Student: The target is a GIY-YIG nuclease family protein from an Acetobacteraceae bacterium: MSEYVYFLKDAEKELMKIGISKEPLAEAKSLPVKIDLEASRVLPFPDKMMAEAVMEELVHFLKAFEHGENTGWYTTEAKDDLLGQAEQLGITVEPLLQ

The starting design is an 81-residue minibinder: SEELRRFNARLTDRVRRFNAAESGESAVRVLGEIDDLLREAIEAERRDPAFVHFVRIVRKIRAALAELILERYGIEIPPPN

Predicted structure:
């Protein structure tokens, strides 16, 4: 079963949440904010260990875009850089809605 | 780059084979293949700086797998050169 690094776009604010889940669509629906499902993306991995290693590297450069301390939320201006880095690394970027 | 995509596919394959390993011997063999991939990625970094990030990812994964091998099989793996 795949583990996903998810990028969930807030539907109303210029914010996105980054995290790991086996069921990113369910995760998006569980949040107390409305998520733009069509703008949201996921990166599939074979397990949590690989997902964590990739996520740590991708977010390592996003400190300046944090929205709050250790919330997992970032400003969306980092989205294109982050997704571009994932594509440069050869990682498949998939829409949340398949 | 297409080279990085191929490296990533190789890494994914190795992680899946580690997850399927049923013995310490096969798990250690897979870790050796990841060390080979790491050496190749370090060399590729001279041609493509994007490999810096891939190398860091592989090092994190290698460390986690070495810990799992010790935990599951009692086999101590030295760090890579």
């Amino acid at each position: 079963m795949s583990e996903y690094v998810y990028f969930l776009k807030d539907a109303e604010k210029e914010l996105m949440k980054i995290g790991i889940s086996k069921e990113p669509l369910a995760e998006a629906k569980s949040l107390p904010v409305k998520i733009d499902l069509e703008a949201s993306r996921v990166l599939p991995f074979p397990d949590k260990m690989m997902a964590e290693a990739v996520m740590e590297e991708l977010v390592h450069f996003l400190k300046a875009f944090e929205h709050g301390e250790n919330t997992g939320w970032y400003t969306t201006e980092a989205k294109d850089d982050l997704l571009g880095q994932a594509e440069q690394l050869g990682i498949t970027v998939e829409p949340l809605l398949q | 780059s297409e080279e990085l995509r191929r490296f990533n596919a190789r890494l994914t394959d190795r992680v899946r084979r580690f997850n399927a390993a049923e013995s310490g011997e096969s798990a250690v063999r897979v870790l050796g293949e990841i060390d080979d991939l790491l050496r190749e990625a370090i060399e590729a970094e001279r041609r493509d700086p994007a490999f810096v990030h891939f190398v860091r990812i592989v090092r994190k994964i290698r460390a986690a797998l070495a810990e799992l091998i010790l935990e599951r099989y009692g086999i101590e793996i030295p760090p890579p050169n």

Where do they meet?

Tutor: Binder helix 1 lies along the target's loop residues P46, D47 and G90 and helical M49, M50 and L89. Helix 3 shares those methionines and L89, and also reaches target A53, V54, E57 and F61. Structures and outcomes here are computer predictions, with no binding measured. Each mutant carries swaps in the binder and is compared with the template, the best design so far.

Student: Binder L4 touches target L89, while K60 touches target A53 and pairs with target E57. Does L4M with K60W make the binder less sticky?

Tutor: Yes, far less sticky, by prediction. No reliable pose emerges. Tryptophan cannot form lysine's salt bridge, which may matter.

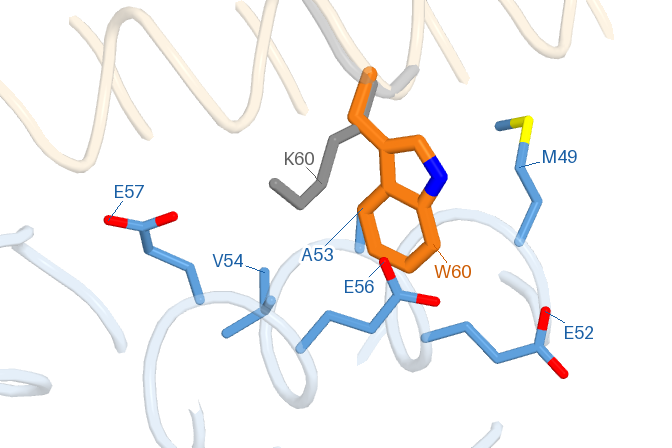
K60W overlaid on the template's pose near target A53, E56 and E57, with the old side chain gray, the new orange and target residues blue. Throughout, dashed lines are the polar contacts of just the one model drawn; the text goes by what most predictions agree on, which may be fewer bonds.

Student: Binder R56 and K60 both form salt bridges to target E57. Does R56M with K60Q improve binding?

Tutor: No, predicted binding declines sharply, and the placement is uncertain. Both positive partners of that glutamate are gone, a plausible cause.

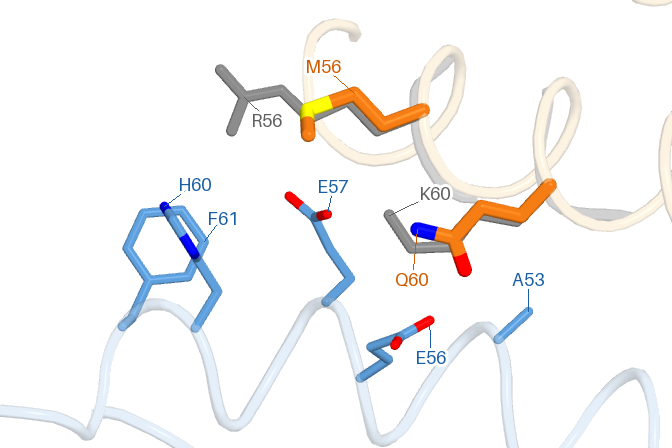
K60Q and R56M near target A53, E56 and E57.

Student: Beside R56, binder I57 rests against target V54 and E57. What is the impact of R56H with I57Q?

Tutor: Computed binding strength drops steeply, again without a dependable pose. Histidine is mostly neutral and glutamine polar, so both charge pairing and hydrophobic packing probably suffer.

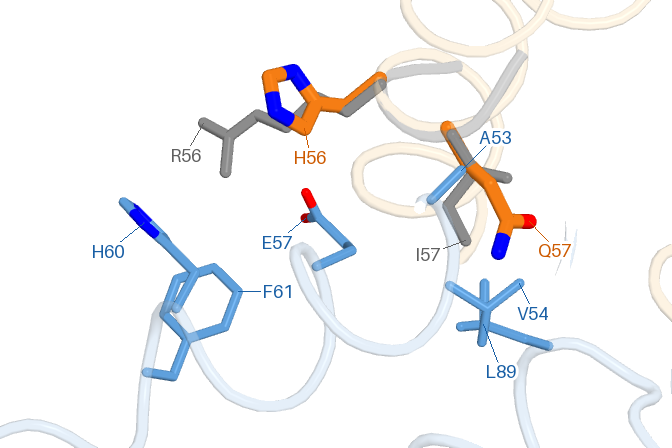
I57Q and R56H overlaid on the template's pose near target V54 and E57.

Student: Binder R16 touches target P46, and A64 touches target M49. Does R16E with A64S give better affinity?

Tutor: Yes, better predicted affinity, and this becomes the template. Both new residues keep the same partners, so the contacts don't explain the gain.

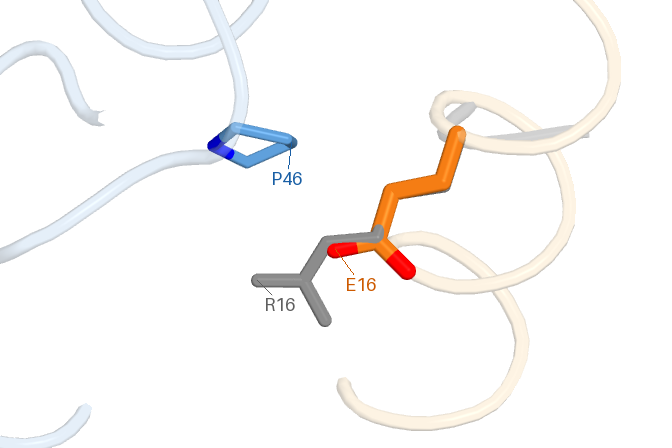
R16E beside target P46.

Student: In helix 1, L11 meets target M50, and V15 meets target P46, M49 and M50. Does L11A with V15P cost anything?

Tutor: Yes, much predicted binding is lost. Alanine hardly reaches M50, proline keeps only M49, and binder N8 and N19 lose their hydrogen bonds. Proline probably distorts the helix too.

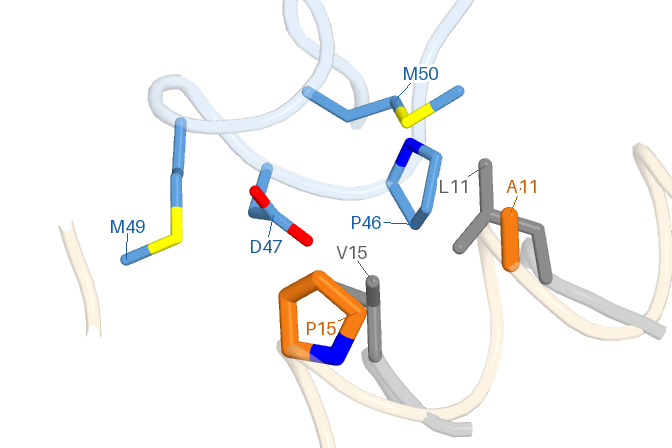
V15P and L11A near target P46, M49 and M50.

Student: Binder N19 hydrogen-bonds to target D47. Binder H53 does so to target E57, also touching target F61 and L89. Is N19S with H53Q less sticky?

Tutor: Yes, less sticky in the model. Serine only grazes D47, and glutamine loses the hydrogen bond and the F61 contact. Either could be responsible.

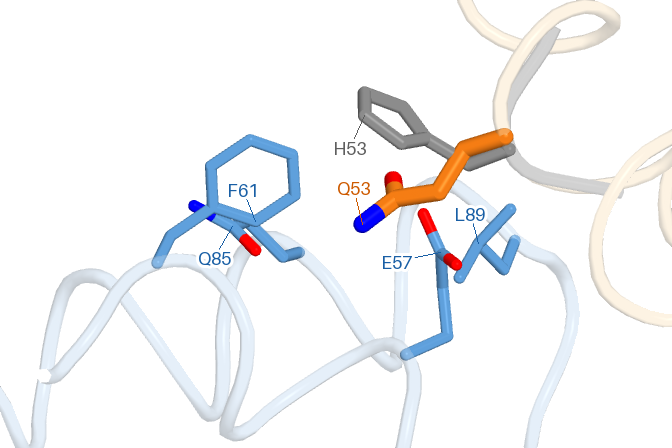
H53Q near target E57, F61 and L89.

Student: Binder I57 sits against target V54 and E57, and L65 against target M49. Does I57V with L65F improve binding?

Tutor: No, modelled binding declines greatly. Both keep their partners, but binder L4 and N8 lose target L89, and binder I61 loses M49. Changing these sizes may shift how the helices sit.

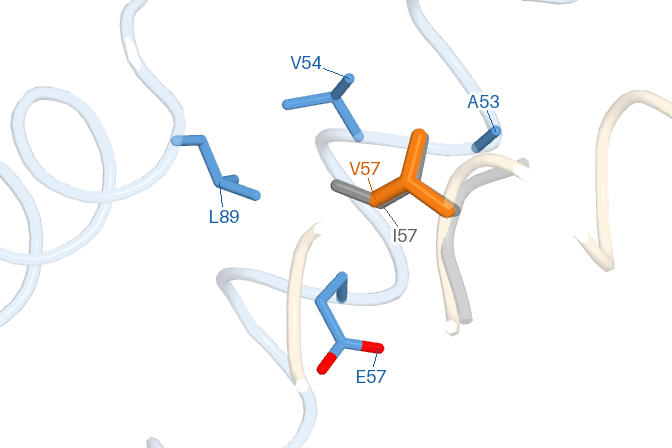
I57V near target V54 and E57.

Student: Binder R56 and K60 pair with target E57, and K60 also touches target A53 and E56. What does R56N with K60R do?

Tutor: Predicted binding strength decreases. Asparagine hydrogen-bonds to E57 and the new arginine bridges both glutamates, while binder V15 loses target P46. An extra bridge at 60 apparently cannot make up for these losses.

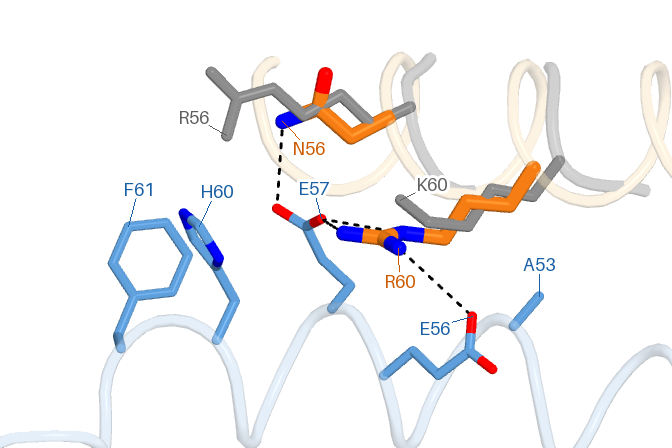
K60R and R56N near target E56 and E57.

Student: Does N19S with R56N, changing the partners of target D47 and E57, give better affinity?

Tutor: No, much poorer computed affinity. Serine scarcely meets D47, asparagine trades the salt bridge for a hydrogen bond, and binder V15 again loses P46. Two polar anchors seem weakened at once.

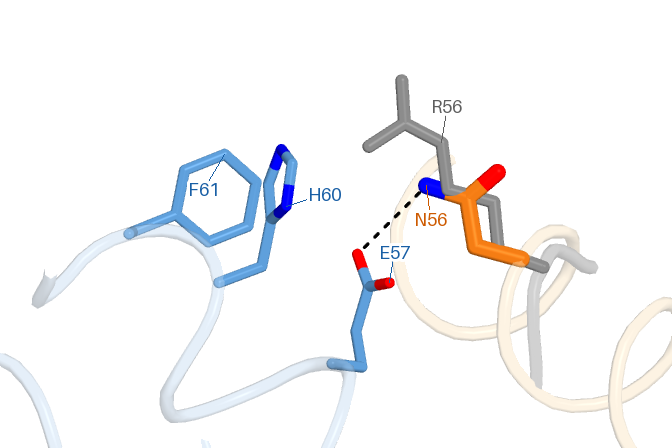
R56N near target E57, H60 and F61.

Student: Binder L11 contacts target M50, while R62 has no lasting target contact. Does L11F with R62S cost anything?

Tutor: Yes, a large predicted loss. Phenylalanine still meets M50 and serine stays clear, but binder V15 loses target M49 and K60 loses target A53. The ring may be too bulky.

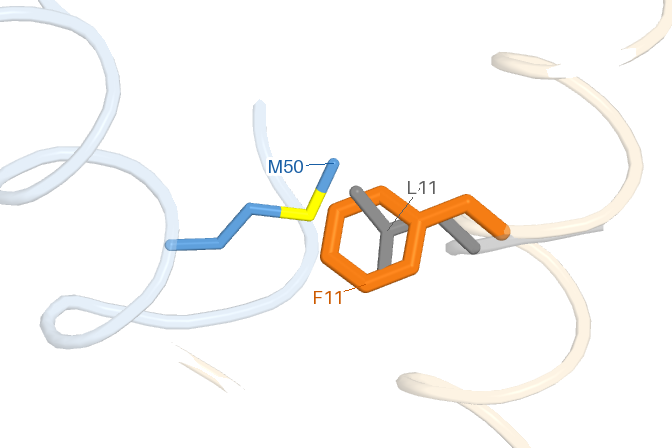
L11F beside target M50.

Student: Binder S1, in a loop, brushes target E87 and Q88, and R56 pairs with target E57. Is S1F with R56K less sticky?

Tutor: Yes, far less sticky, the model says. Phenylalanine lies against Q88, and lysine touches E57 without a salt bridge. Arginine's reach may matter as well as its charge.

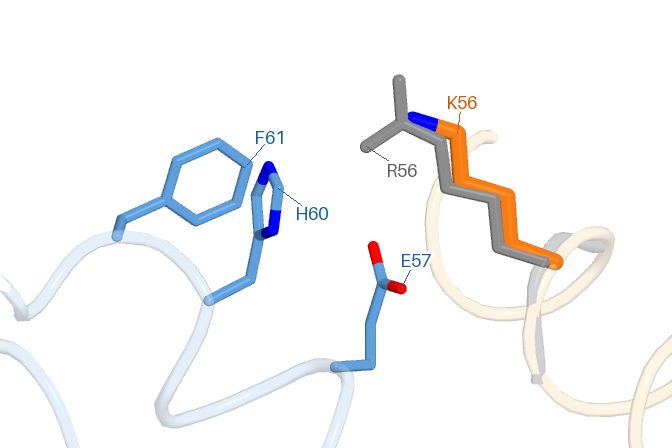
R56K near target E57, H60 and F61.

Student: In helix 1, R5 touches target G90 and N19 hydrogen-bonds to target D47. Does R5M with N19Q improve binding?

Tutor: No, predicted binding declines substantially. Both contacts survive, hydrogen bond included, so they leave the drop unexplained.

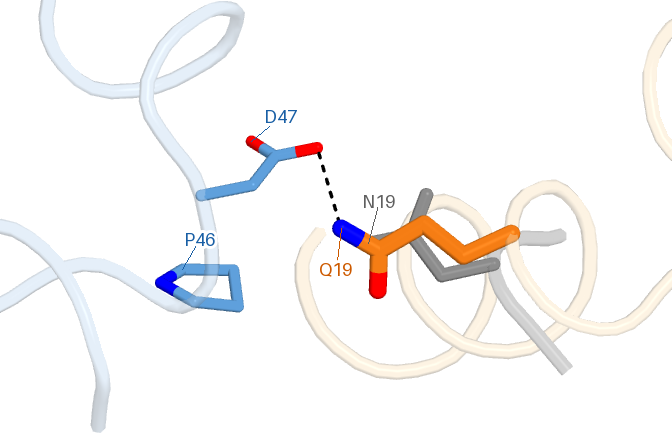
N19Q near target P46 and D47.

Student: Binder T12 touches target P46, near N19's bond to target D47. What is the impact of T12V with N19D?

Tutor: Modelled binding strength increases, and both swaps join the template. Valine meets target M50, and binder N8's hydrogen bond moves from the backbone of target L89 to that of G90. Aspartate puts like charge beside D47, normally unfavorable. Hydrophobic packing may outweigh that, but neither swap is tested alone.

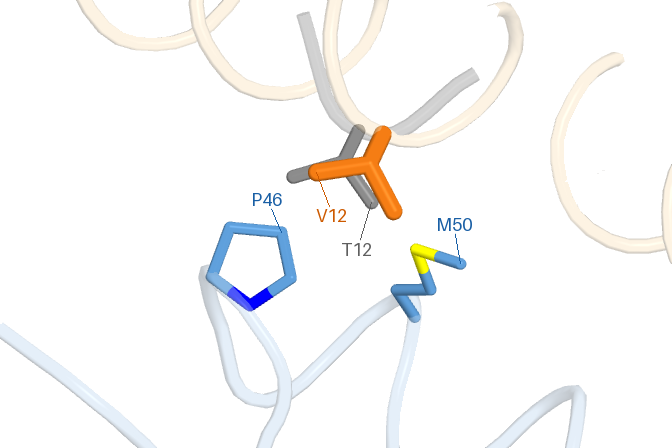
T12V near target P46 and M50.

Student: Binder S1 now makes a backbone hydrogen bond with target Q88, and L65 touches target M49. Does S1T with L65M give better affinity?

Tutor: No, about equal predicted affinity, so the template stays. Threonine just skims Q88, suggesting that bond is dispensable, and methionine keeps the M49 contact.

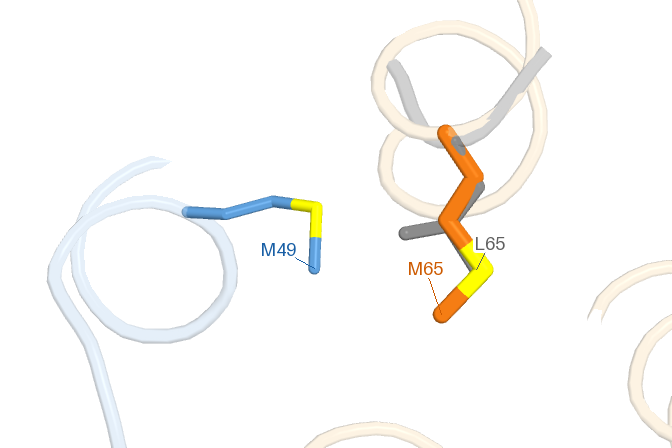
L65M beside target M49.

Student: Binder D19 lies against target D47, and H53 bonds to target E57 while touching F61. Does D19E with H53Y cost anything?

Tutor: Yes, computed binding falls heavily. Glutamate keeps the like-charge contact. Tyrosine meets target F61 and L89 but leaves E57, and binder V15 loses target M50. The missing hydrogen bond is a likely contributor.

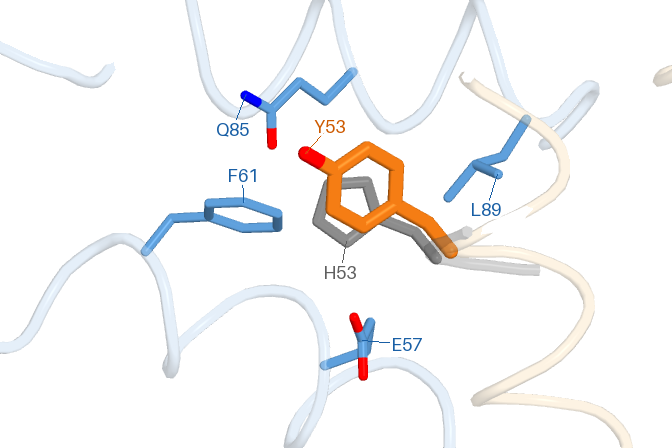
H53Y near target E57, F61 and L89.

Student: Binder D19 neighbours target D47, while R56 pairs with target E57 and hydrogen-bonds to target H60. Is D19M with R56L less sticky?

Tutor: Yes, much less sticky, by prediction. Methionine hardly touches the target, leucine makes neither polar bond, and binder V15 and I61 lose target M49. Relieving the repulsion apparently cannot compensate.

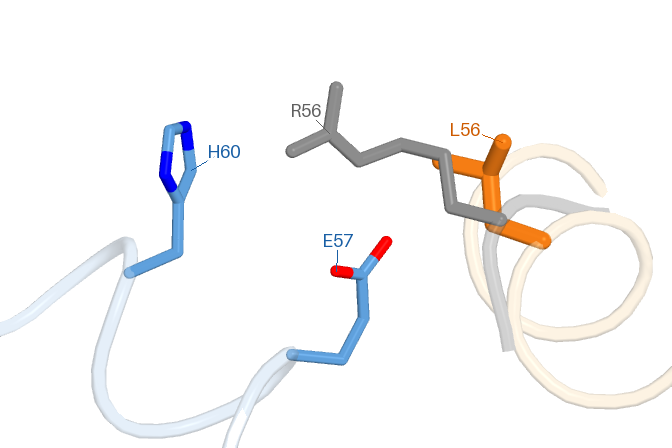
R56L near target E57 and H60.

Student: In helix 3, L65 touches target M49, and L70 makes no steady target contact. Does L65Q with L70R improve binding?

Tutor: No, predicted binding is on a par, and the template stays. Glutamine still meets M49 and arginine stays clear. Binder I57 gains target A53 while V15 loses both methionines, so gains and losses may offset.

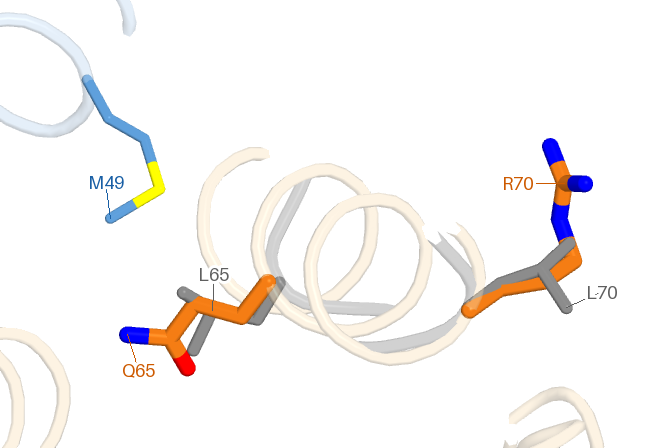
L65Q and L70R, with target M49.

Student: Binder L4 touches target L89, while L31, in helix 2, has no regular target contact. What does L4H with L31V do?

Tutor: Predicted binding strength increases, making this the template. Histidine keeps L89 and hydrogen-bonds to target Q88's backbone, as binder S1 lets go of it. Binder V12 gains target M1, and I57 gains L89. A ring that both packs and bonds plausibly suits this edge, though L31V may contribute.

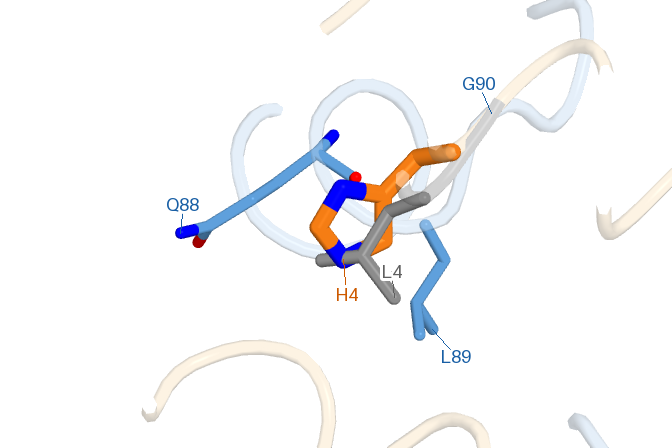
L4H near target Q88, L89 and G90.

Student: Binder L11 meets target M50, and H53 meets target E57 and F61. Does L11K with H53N give better affinity?

Tutor: No, far poorer predicted affinity, with no trustworthy pose. Lysine brings charge to a hydrophobic patch and asparagine lacks histidine's ring; either may hurt.

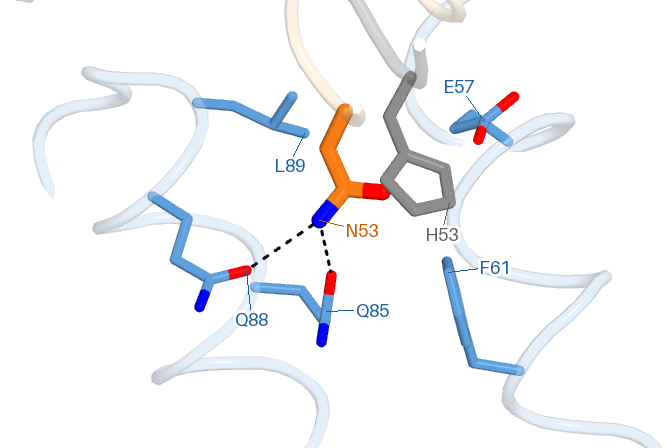
H53N near target E57, F61 and L89.

Student: Which design is best overall?

Tutor: The one carrying L4H, T12V, R16E, N19D, L31V and A64S, predicted to bind far better than the start, with a confidently modelled interface: SEEHRRFNARLVDRVERFDAAESGESAVRVVGEIDDLLREAIEAERRDPAFVHFVRIVRKIRASLAELILERYGIEIPPPN

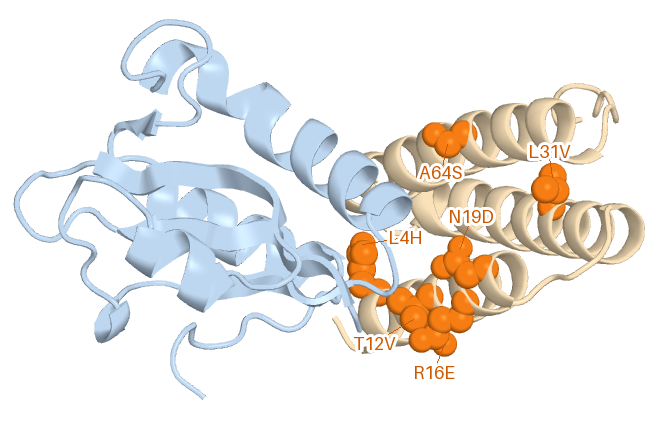
The final complex, target pale blue and binder pale orange, with changed side chains as orange spheres.

Student: What does this target want from a binder?

Tutor: The predictions favor medium-sized hydrophobic side chains, binder L11, V12, V15, I57 and I61, over target P46, M49, M50, A53 and V54. Around target E57 they favor binder H53, R56 and K60, supplying a hydrogen bond and salt bridges. Binder H4 and N8 bond to the backbone at target Q88 and G90. Position 65 accepts methionine or glutamine, and aspartate is tolerated at 19.

They disfavor replacing H53 or R56, removing the charge at 60, putting proline at 15, or making 11 tiny, aromatic or charged. Since the swaps come in pairs, each preference remains an inference.